Researcher: The target is a DUF4262 domain-containing protein from Pseudomonadota, possibly just one domain of it, and the binder is a 65-residue minibinder.

Target: MNIIRAVALFAASLFSMNTSAKAPLPGFQLPKADSEYDEKVLADIKKVGWHHVHVRAEDGEPSFAYSLGFYANFGQPEIIVFGLPPHIAQQLLNITAIRFAGAKAAYETYTPYDDIAEGMRIAFIPVARQHYREYLGYAGWFYASIKADFPALQMVWPDKQGHFPWEPNYDQSFSRFQLLLDK

Starting binder: MRDDDDDLDGIFRALLDFLRRLDGEEDIDDDDDFFDYVDIDADDDEVRRIRRLIRLIILRYMSRL

Predicted starting complex, target first:
Amino acid sequence: MNIIRAVALFAASLFSMNTSAKAPLPGFQLPKADSEYDEKVLADIKKVGWHHVHVRAEDGEPSFAYSLGFYANFGQPEIIVFGLPPHIAQQLLNITAIRFAGAKAAYETYTPYDDIAEGMRIAFIPVARQHYREYLGYAGWFYASIKADFPALQMVWPDKQGHFPWEPNYDQSFSRFQLLLDK
Amino acid sequence: MRDDDDDLDGIFRALLDFLRRLDGEEDIDDDDDFFDYVDIDADDDEVRRIRRLIRLIILRYMSRL
């Protein structure tokens, strides 16, 4: 009975979101805010194009932060990073947002880049889907209209010698600060 | 071009201030006071300064781990 109207509303929503700087996602709609916090986050995403989520460290688990809006507004994966203070993580995500809003090439996985933190190489790895609910739960809420079908990468920082966890000389004393979500 | 000590001290103090404000709180929304995004149209010099500061902050943070 209302299937035809639902399709029409979907098409109209798609057209209203189609701007030159922002590619709309088929089927994506902003979620309904359920709290004052949700209202601020959604307002910021509308104004700035993204916002961040941080989760404090708990017993045996490191802190982490991730982006909201990179996919919806830049057509780029959401980024999660572990084991850094929130202000540091926010600045890493700021630099990434500038790259993604500029529609530059996406980051290749397991490849070091120095355009995030000058003089320190940063790499990205895929986030396996089994980790989405535990680590990207608020993004699952944000993308609920598309059944949480969004791409995500994990930003990985190196040890003091510049090695990444998948390299043989990685200093294992740093492994407890970065859970690898690629498997 | 010298200046790394002054920049690191300011950055370190900002980290300590942030940690103090977050101490004892679990509000995800407290990041609104610190959601200081860099304009997507920011010039290359501003972005480069941020990229340099991020490296120094991360290295200093890692020395405490």
């Amino acid at each position: 009975m209302n299937i035809i109207r639902a399709v029409a509303l979907f098409a109209a929503s798609l057209f209203s979101m189609n701007t030159s700087a922002k590619a709309p996602l088929p089927g994506f709609q902003l979620p309904k805010a359920d709290s004052e916090y949700d209202e601020k986050v959604l307002a910021d995403i509308k104004k700035v194009g993204w916002h961040h989520v941080h989760v404090r460290a708990e017993d045996g688990e490191p802190s982490f932060a991730y982006s909201l809006g990179f996919y919806a507004n830049f057509g780029q994966p959401e980024i999660i990073v572990f084991g850094l203070p929130p202000h540091i993580a926010q600045q890493l995500l700021n630099i990434t947002a500038i790259r993604f809003a500029g529609a530059k090439a996406a980051y290749e996985t397991y490849t070091p880049y120095d355009d995030i933190a000058e003089g320190m190489r940063i790499a990205f790895i895929p986030v396996a889907r089994q980790h989405y609910r535990e680590y990207l739960g608020y993004a699952g809420w944000f993308y609920a209209s598309i059944k949480a079908d969004f791409p995500a990468l994990q930003m990985v920082w190196p040890d003091k010698q510049g090695h990444f966890p998948w390299e043989p000389n990685y200093d294992q004393s740093f492994s407890r600060f970065q859970l690898l979500l690629d498997k | 071009m010298r200046d790394d000590d002054d920049d690191l001290d300011g950055i370190f103090r900002a980290l300590l201030d942030f940690l103090r404000r977050l101490d004892g709180e679990e509000d995800i929304d407290d990041d609104d006071d610190f959601f200081d995004y860099v304009d997507i149209d920011a010039d290359d010099d501003e972005v480069r300064r941020i990229r340099r500061l991020i490296r120094l902050i991360i290295l200093r943070y890692m020395s405490r781990l």

What is the site like?

Modeller: It centres on the target helix running from about P86 to A101, flanked by a strand bearing H51 and H52, the D115–M120 loop and a patch around W157 and F174. The binder meets it mainly with a long loop and its second helix. All structures and binding changes here are computed, not measured.

Researcher: Take the binder mutation F18Y. F18, in the first helix, has no consistent target contact.

Modeller: The mutant scores level with the starting design, which remains the working design. Y18 rests against target P85 and I88, but small contacts elsewhere disappear, perhaps offsetting any gain.

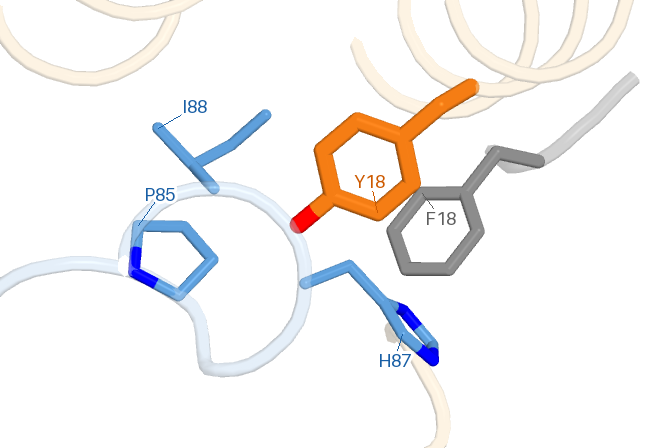
Binder F18Y near target P85, H87 and I88, with the old side chain gray, the new one orange and target residues blue. These views use one predicted model apiece and draw its polar contacts as dashes; the description keeps to bonds found in a majority of the models.

Researcher: What about F18Y with F34V? Loop residue F34 lies against target H87.

Modeller: Predicted binding hardly moves, so neither is kept. V34 still reaches H87, while Y18 only grazes it. Binder F35 trades target D44, W50 and H51 for H87 and Q91, suggesting the loop can settle in different ways.

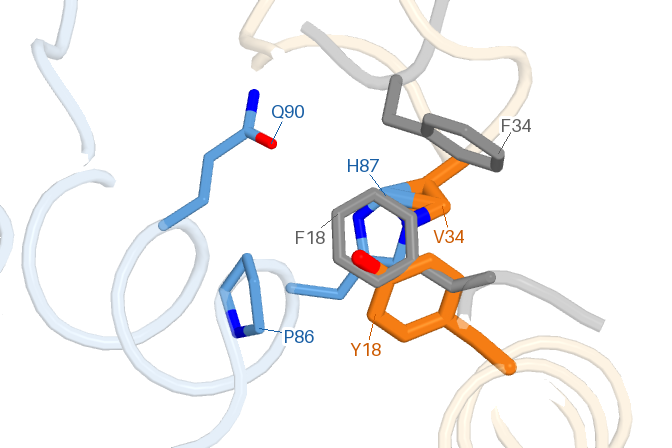
Binder F18Y and F34V beside target P86, H87 and Q90.

Researcher: And D36L? In the same loop, D36 hydrogen-bonds through its backbone to target N94.

Modeller: That is predicted to strengthen binding and becomes the working design. The L36 backbone bonds to target Q90 and Q91 as well as N94, and the salt bridge to target E118 passes from binder R52 to R51. Leucine's side chain cannot hydrogen-bond, so removing a charge from this acidic loop may simply let the backbone sit better.

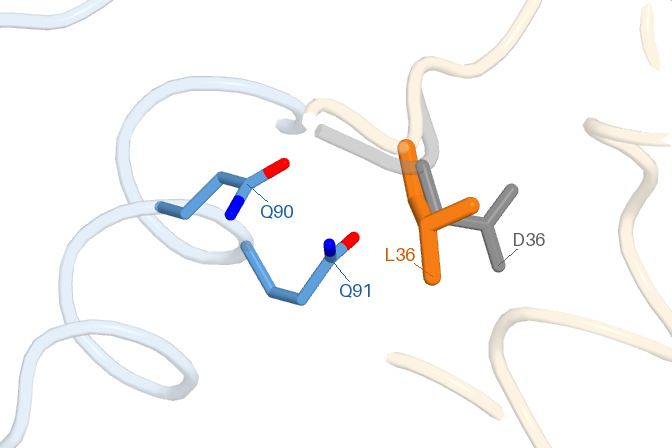
Binder D36L beside target Q90 and Q91.

Researcher: How about D7Q with R52P? D7, in the first helix, makes no lasting contact, and R52, in the second, touches target E118.

Modeller: Binding is predicted to stay about the same, and both are dropped. Q7 remains off the interface and P52 still meets E118. Binder D44 gains a salt bridge to target R99, while binder V47 loses target I98. Proline usually disturbs helices, so a new contact could be masking a cost.

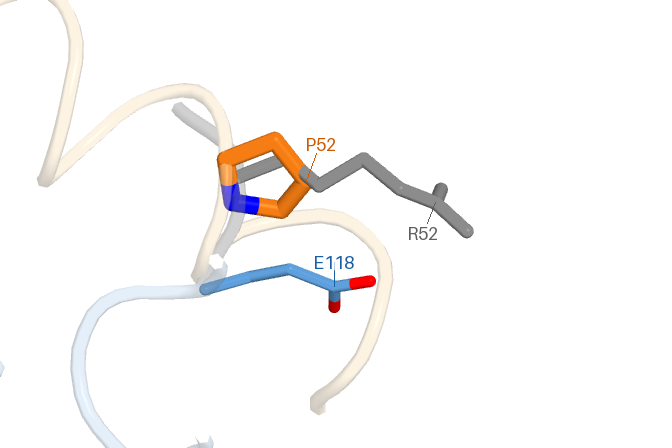
Binder R52P next to target E118.

Researcher: Consider I40P with D41N, both in the loop. I40 sits against target A101, and D41 has no regular partner.

Modeller: The pair is predicted to boost binding and joins the working design. P40 keeps the A101 contact and N41 gains none, so contacts don't explain it. Proline might stiffen the loop, or losing another negative charge might help, but their effects can't be separated.

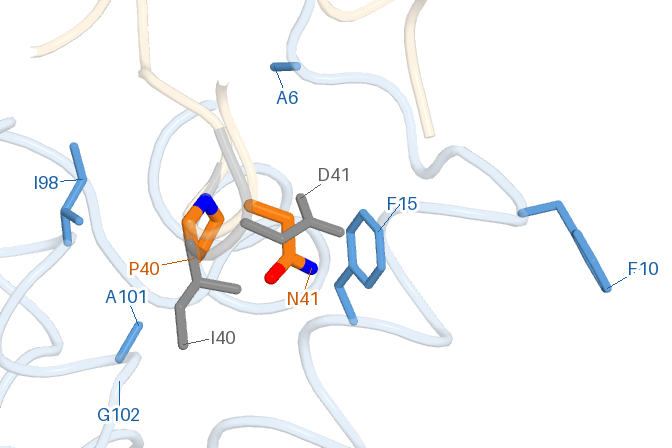
Binder I40P and D41N with target F10, F15, I98 and A101.

Researcher: What does M62I do? Near the second helix's end, M62 touches target W157, D159, K160 and F174.

Modeller: It is predicted to weaken binding, so methionine stays. I62 retains the other contacts but loses D159, and binder L65 loses target F174. A long, flexible side chain probably fits this partly aromatic patch better than a shorter, branched one.

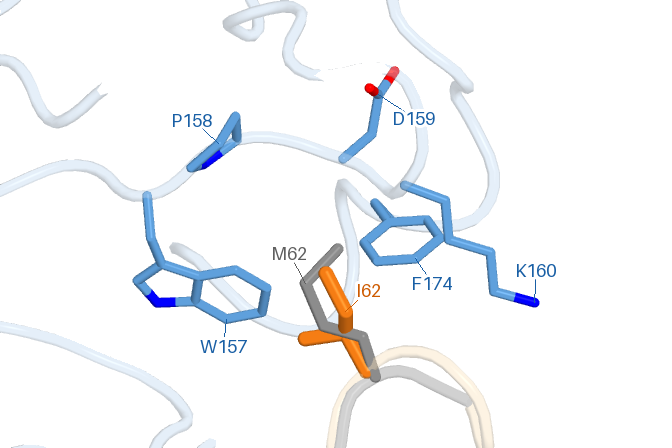
Binder M62I among target W157, D159, K160 and F174.

Researcher: Then I50L with S63E, both in the second helix? I50 now only brushes target I95, and S63 brushes target K160.

Modeller: This mutant scores above the working design and replaces it. L50 nestles against I95, and binder L15 picks up target H87. E63 still only skims K160, with no salt bridge. Better hydrophobic fit is plausible, and both new residues favor helices, but neither can take sole credit.

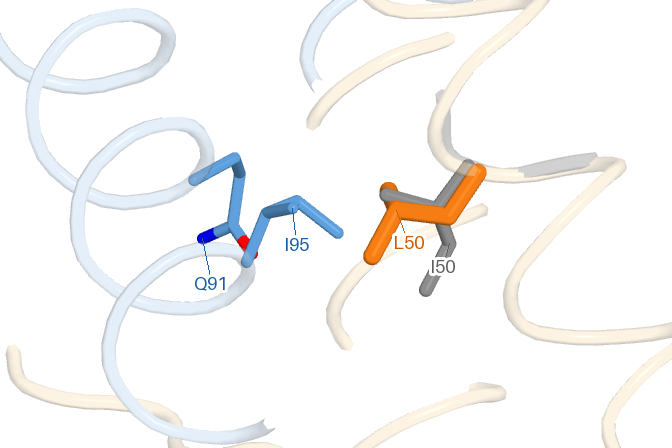
Binder I50L beside target Q91 and I95.

Researcher: Suppose F35Y accompanies M62I. Loop residue F35 sits among target D44, V48, W50, H51 and H52, and M62 has the partners we discussed.

Modeller: Together they are predicted to diminish binding and are set aside. Y35 keeps H51 and H52, hydrogen-bonding to the latter's backbone, but loses the rest, while binder Y37 gains target W50 and H51. I62 again loses D159. Since M62I was unfavorable alone, this says little about tyrosine.

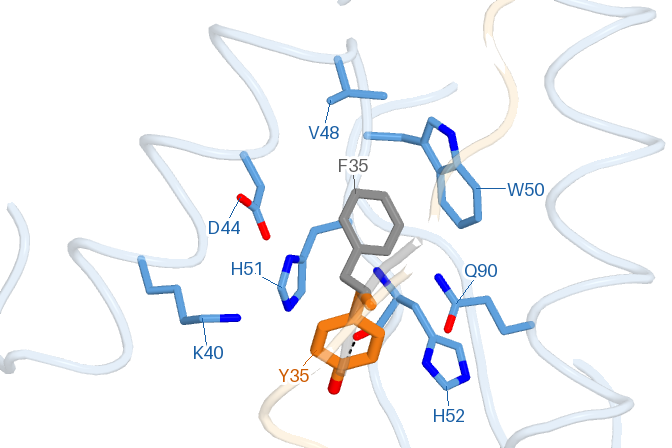
Binder F35Y among target D44, V48, W50, H51 and H52.

Researcher: And R48A? In the second helix, R48 forms a salt bridge with target E118.

Modeller: No real change in binding is predicted, and the working design stands. A48 makes only glancing contact with E118. The bridge may be dispensable because binder R51 also pairs with that glutamate.

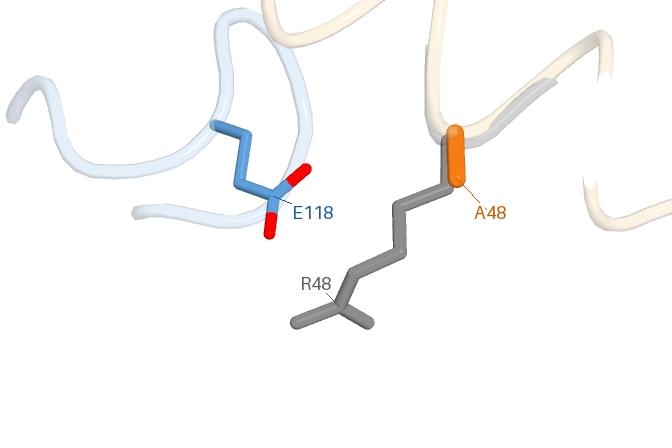
Binder R48A next to target E118.

Researcher: What about I11A? I11, in the first helix, leans on target Q91.

Modeller: The mutant scores below the working design, so isoleucine is retained. A11 scarcely reaches Q91. The lost bulk probably matters for covering that glutamine, and possibly for holding the binder's helices together.

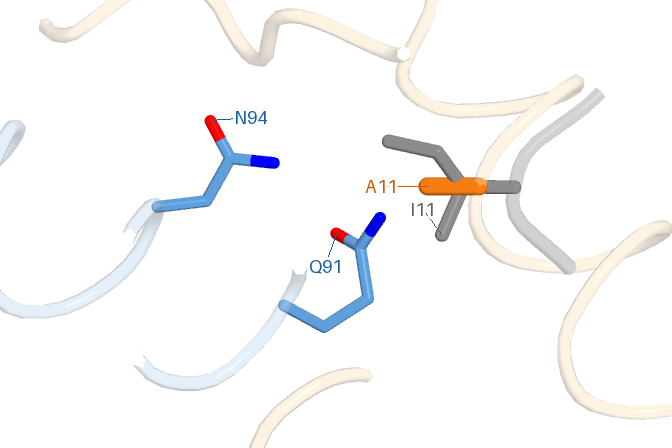
Binder I11A near target Q91 and N94.

Researcher: How does R21Q fare? R21, further along that helix, lightly touches target H87.

Modeller: It scores on a par with the working design and isn't adopted. Q21 has no persistent contact, so that light touch seems to contribute little.

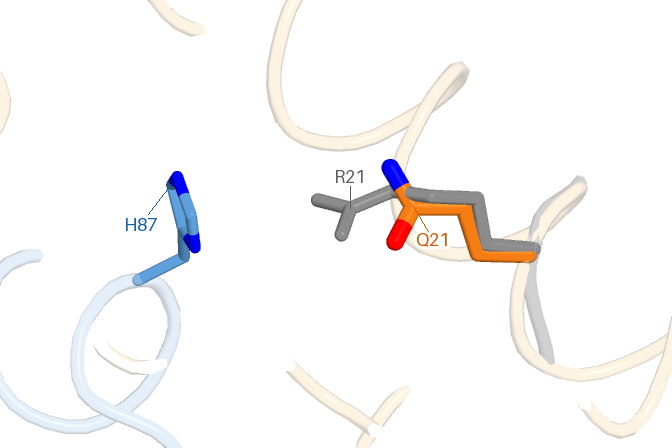
Binder R21Q near target H87.

Researcher: Take F35A with Y61W. F35 occupies its pocket around target W50, and Y61, in the second helix, lies against target L84 and P85.

Modeller: The combination is predicted to weaken binding and goes no further. A35 loses its whole pocket and just grazes target Q90, while W61 keeps P85 but loses L84. Removing the ring at 35 looks costly, although either mutation could be responsible.

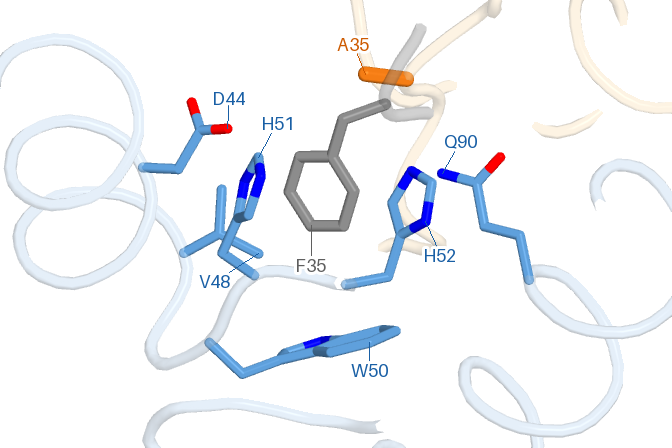
Binder F35A with target D44, V48, W50, H51, H52 and Q90.

Researcher: What about F18I with F35Y? In the working design, F18 touches target P85, H87 and I88, and F35 has the same pocket.

Modeller: They score below the working design, which is unchanged. I18 retains only H87. Y35 stays in the pocket and hydrogen-bonds to target W50, but loses V48. New hydrogen bonds need not repay the cost of taking a hydroxyl out of water, though F18I could also contribute.

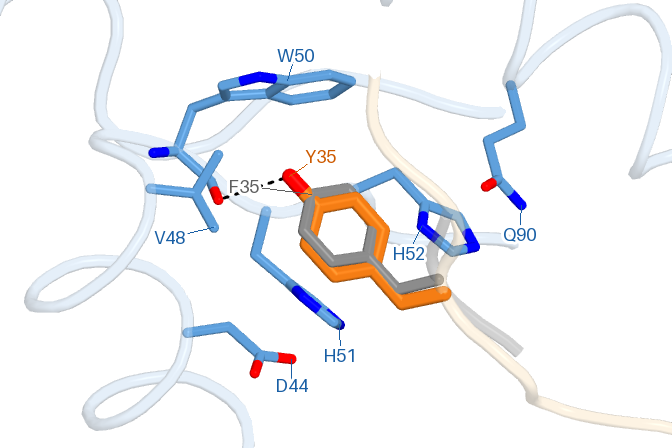
Binder F35Y with target D44, V48, W50, H51, H52 and Q90.

Researcher: And F34E with F35Y? F34 now bonds through its backbone to target Q90, beside F35 in its pocket.

Modeller: Binding is predicted to diminish, so neither is carried forward. E34 has no stable contact. Y35 shifts to target P86 and Q90, keeping only H52, and binder Y37 takes up target W50 and H51. The hydroxyl, the added negative charge or both may unseat the loop.

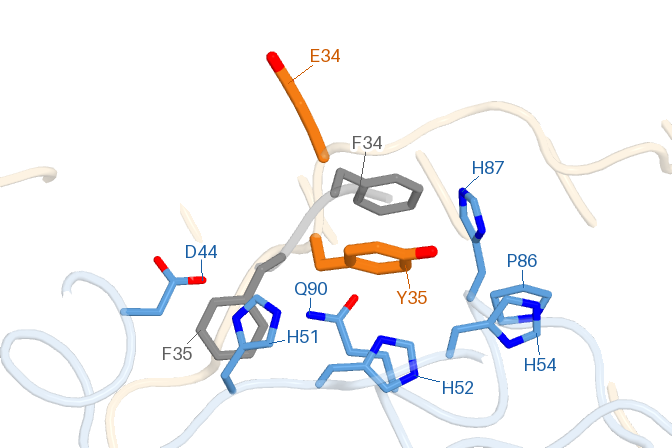
Binder F34E and F35Y near target H51, H52, P86, H87 and Q90.

Researcher: What does F18I do alone, given F18's contacts with target P85, H87 and I88?

Modeller: It scores about even with the working design, and F18 stays. I18 again touches only H87, and binder L15 loses that histidine, apparently at little cost. This points to F35Y as the likely liability when the two were paired.

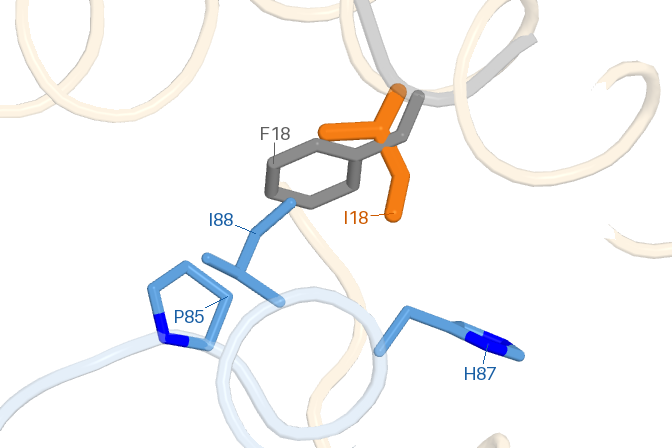
Binder F18I beside target P85, H87 and I88.

Researcher: How about M1Q with R51K? M1 is off the interface. R51, in the second helix, touches target I95, D115, I116 and E118, bonding to the backbones of D115 and E118 and forming a salt bridge with the latter.

Modeller: Predicted binding is essentially unaltered, and the pair isn't kept. Q1 finds no partner. K51 retains the packing and the D115 bond and adds target A117, but loses the E118 backbone bond and salt bridge. A long, positive side chain may be enough here.

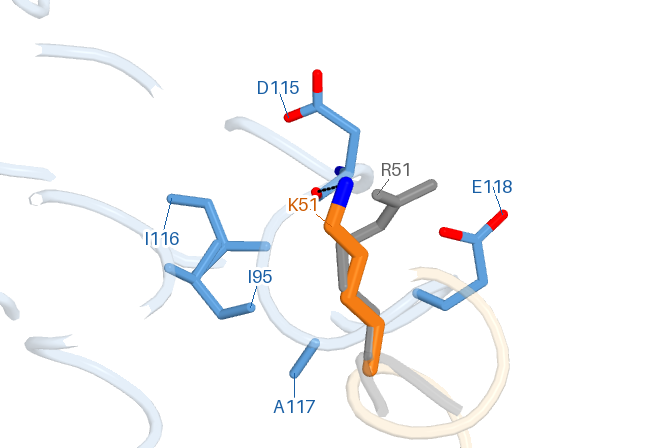
Binder R51K among target I95, D115, I116, A117 and E118.

Researcher: Which design comes out best overall?

Modeller: The one carrying D36L, I40P, D41N, I50L and S63E. It scores far above the start, with a confidently predicted interface.

Final binder: MRDDDDDLDGIFRALLDFLRRLDGEEDIDDDDDFFLYVDPNADDDEVRRLRRLIRLIILRYMERL

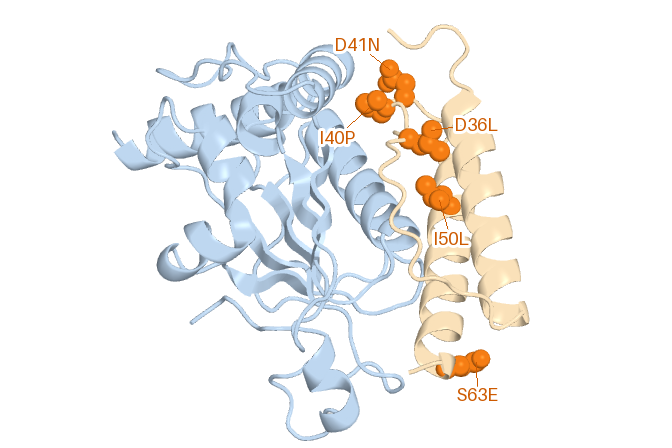
The final complex, with the target pale blue, the binder pale orange and side chains differing from the start as orange spheres.

Researcher: So what does this target want from a binder?

Modeller: The predictions favor hydrophobic cover along the target's central helix. Binder I11 lies against Q91, V38 and V47 against I98, L50 against I95, and I54 and I58 against L92, though only positions 11 and 50 were varied. They also favor phenylalanine at binder 35 for the pocket around target W50, and flexible methionine at 62 for target W157 and F174.

In the binder's loop, they favor leucine at 36, with backbone bonds to target Q90 and N94, and P40 together with N41. L50 likewise earns its place only alongside E63. Long, positive side chains face the target's acidic D115–M120 loop, but no single salt bridge there appears essential, and binder positions 18 and 21 tolerate the substitutions tried.

The predictions argue against shrinking I11, putting isoleucine at 62 or returning to aspartate at 36. They also suggest avoiding tyrosine or alanine at 35, although those appeared only alongside other mutations.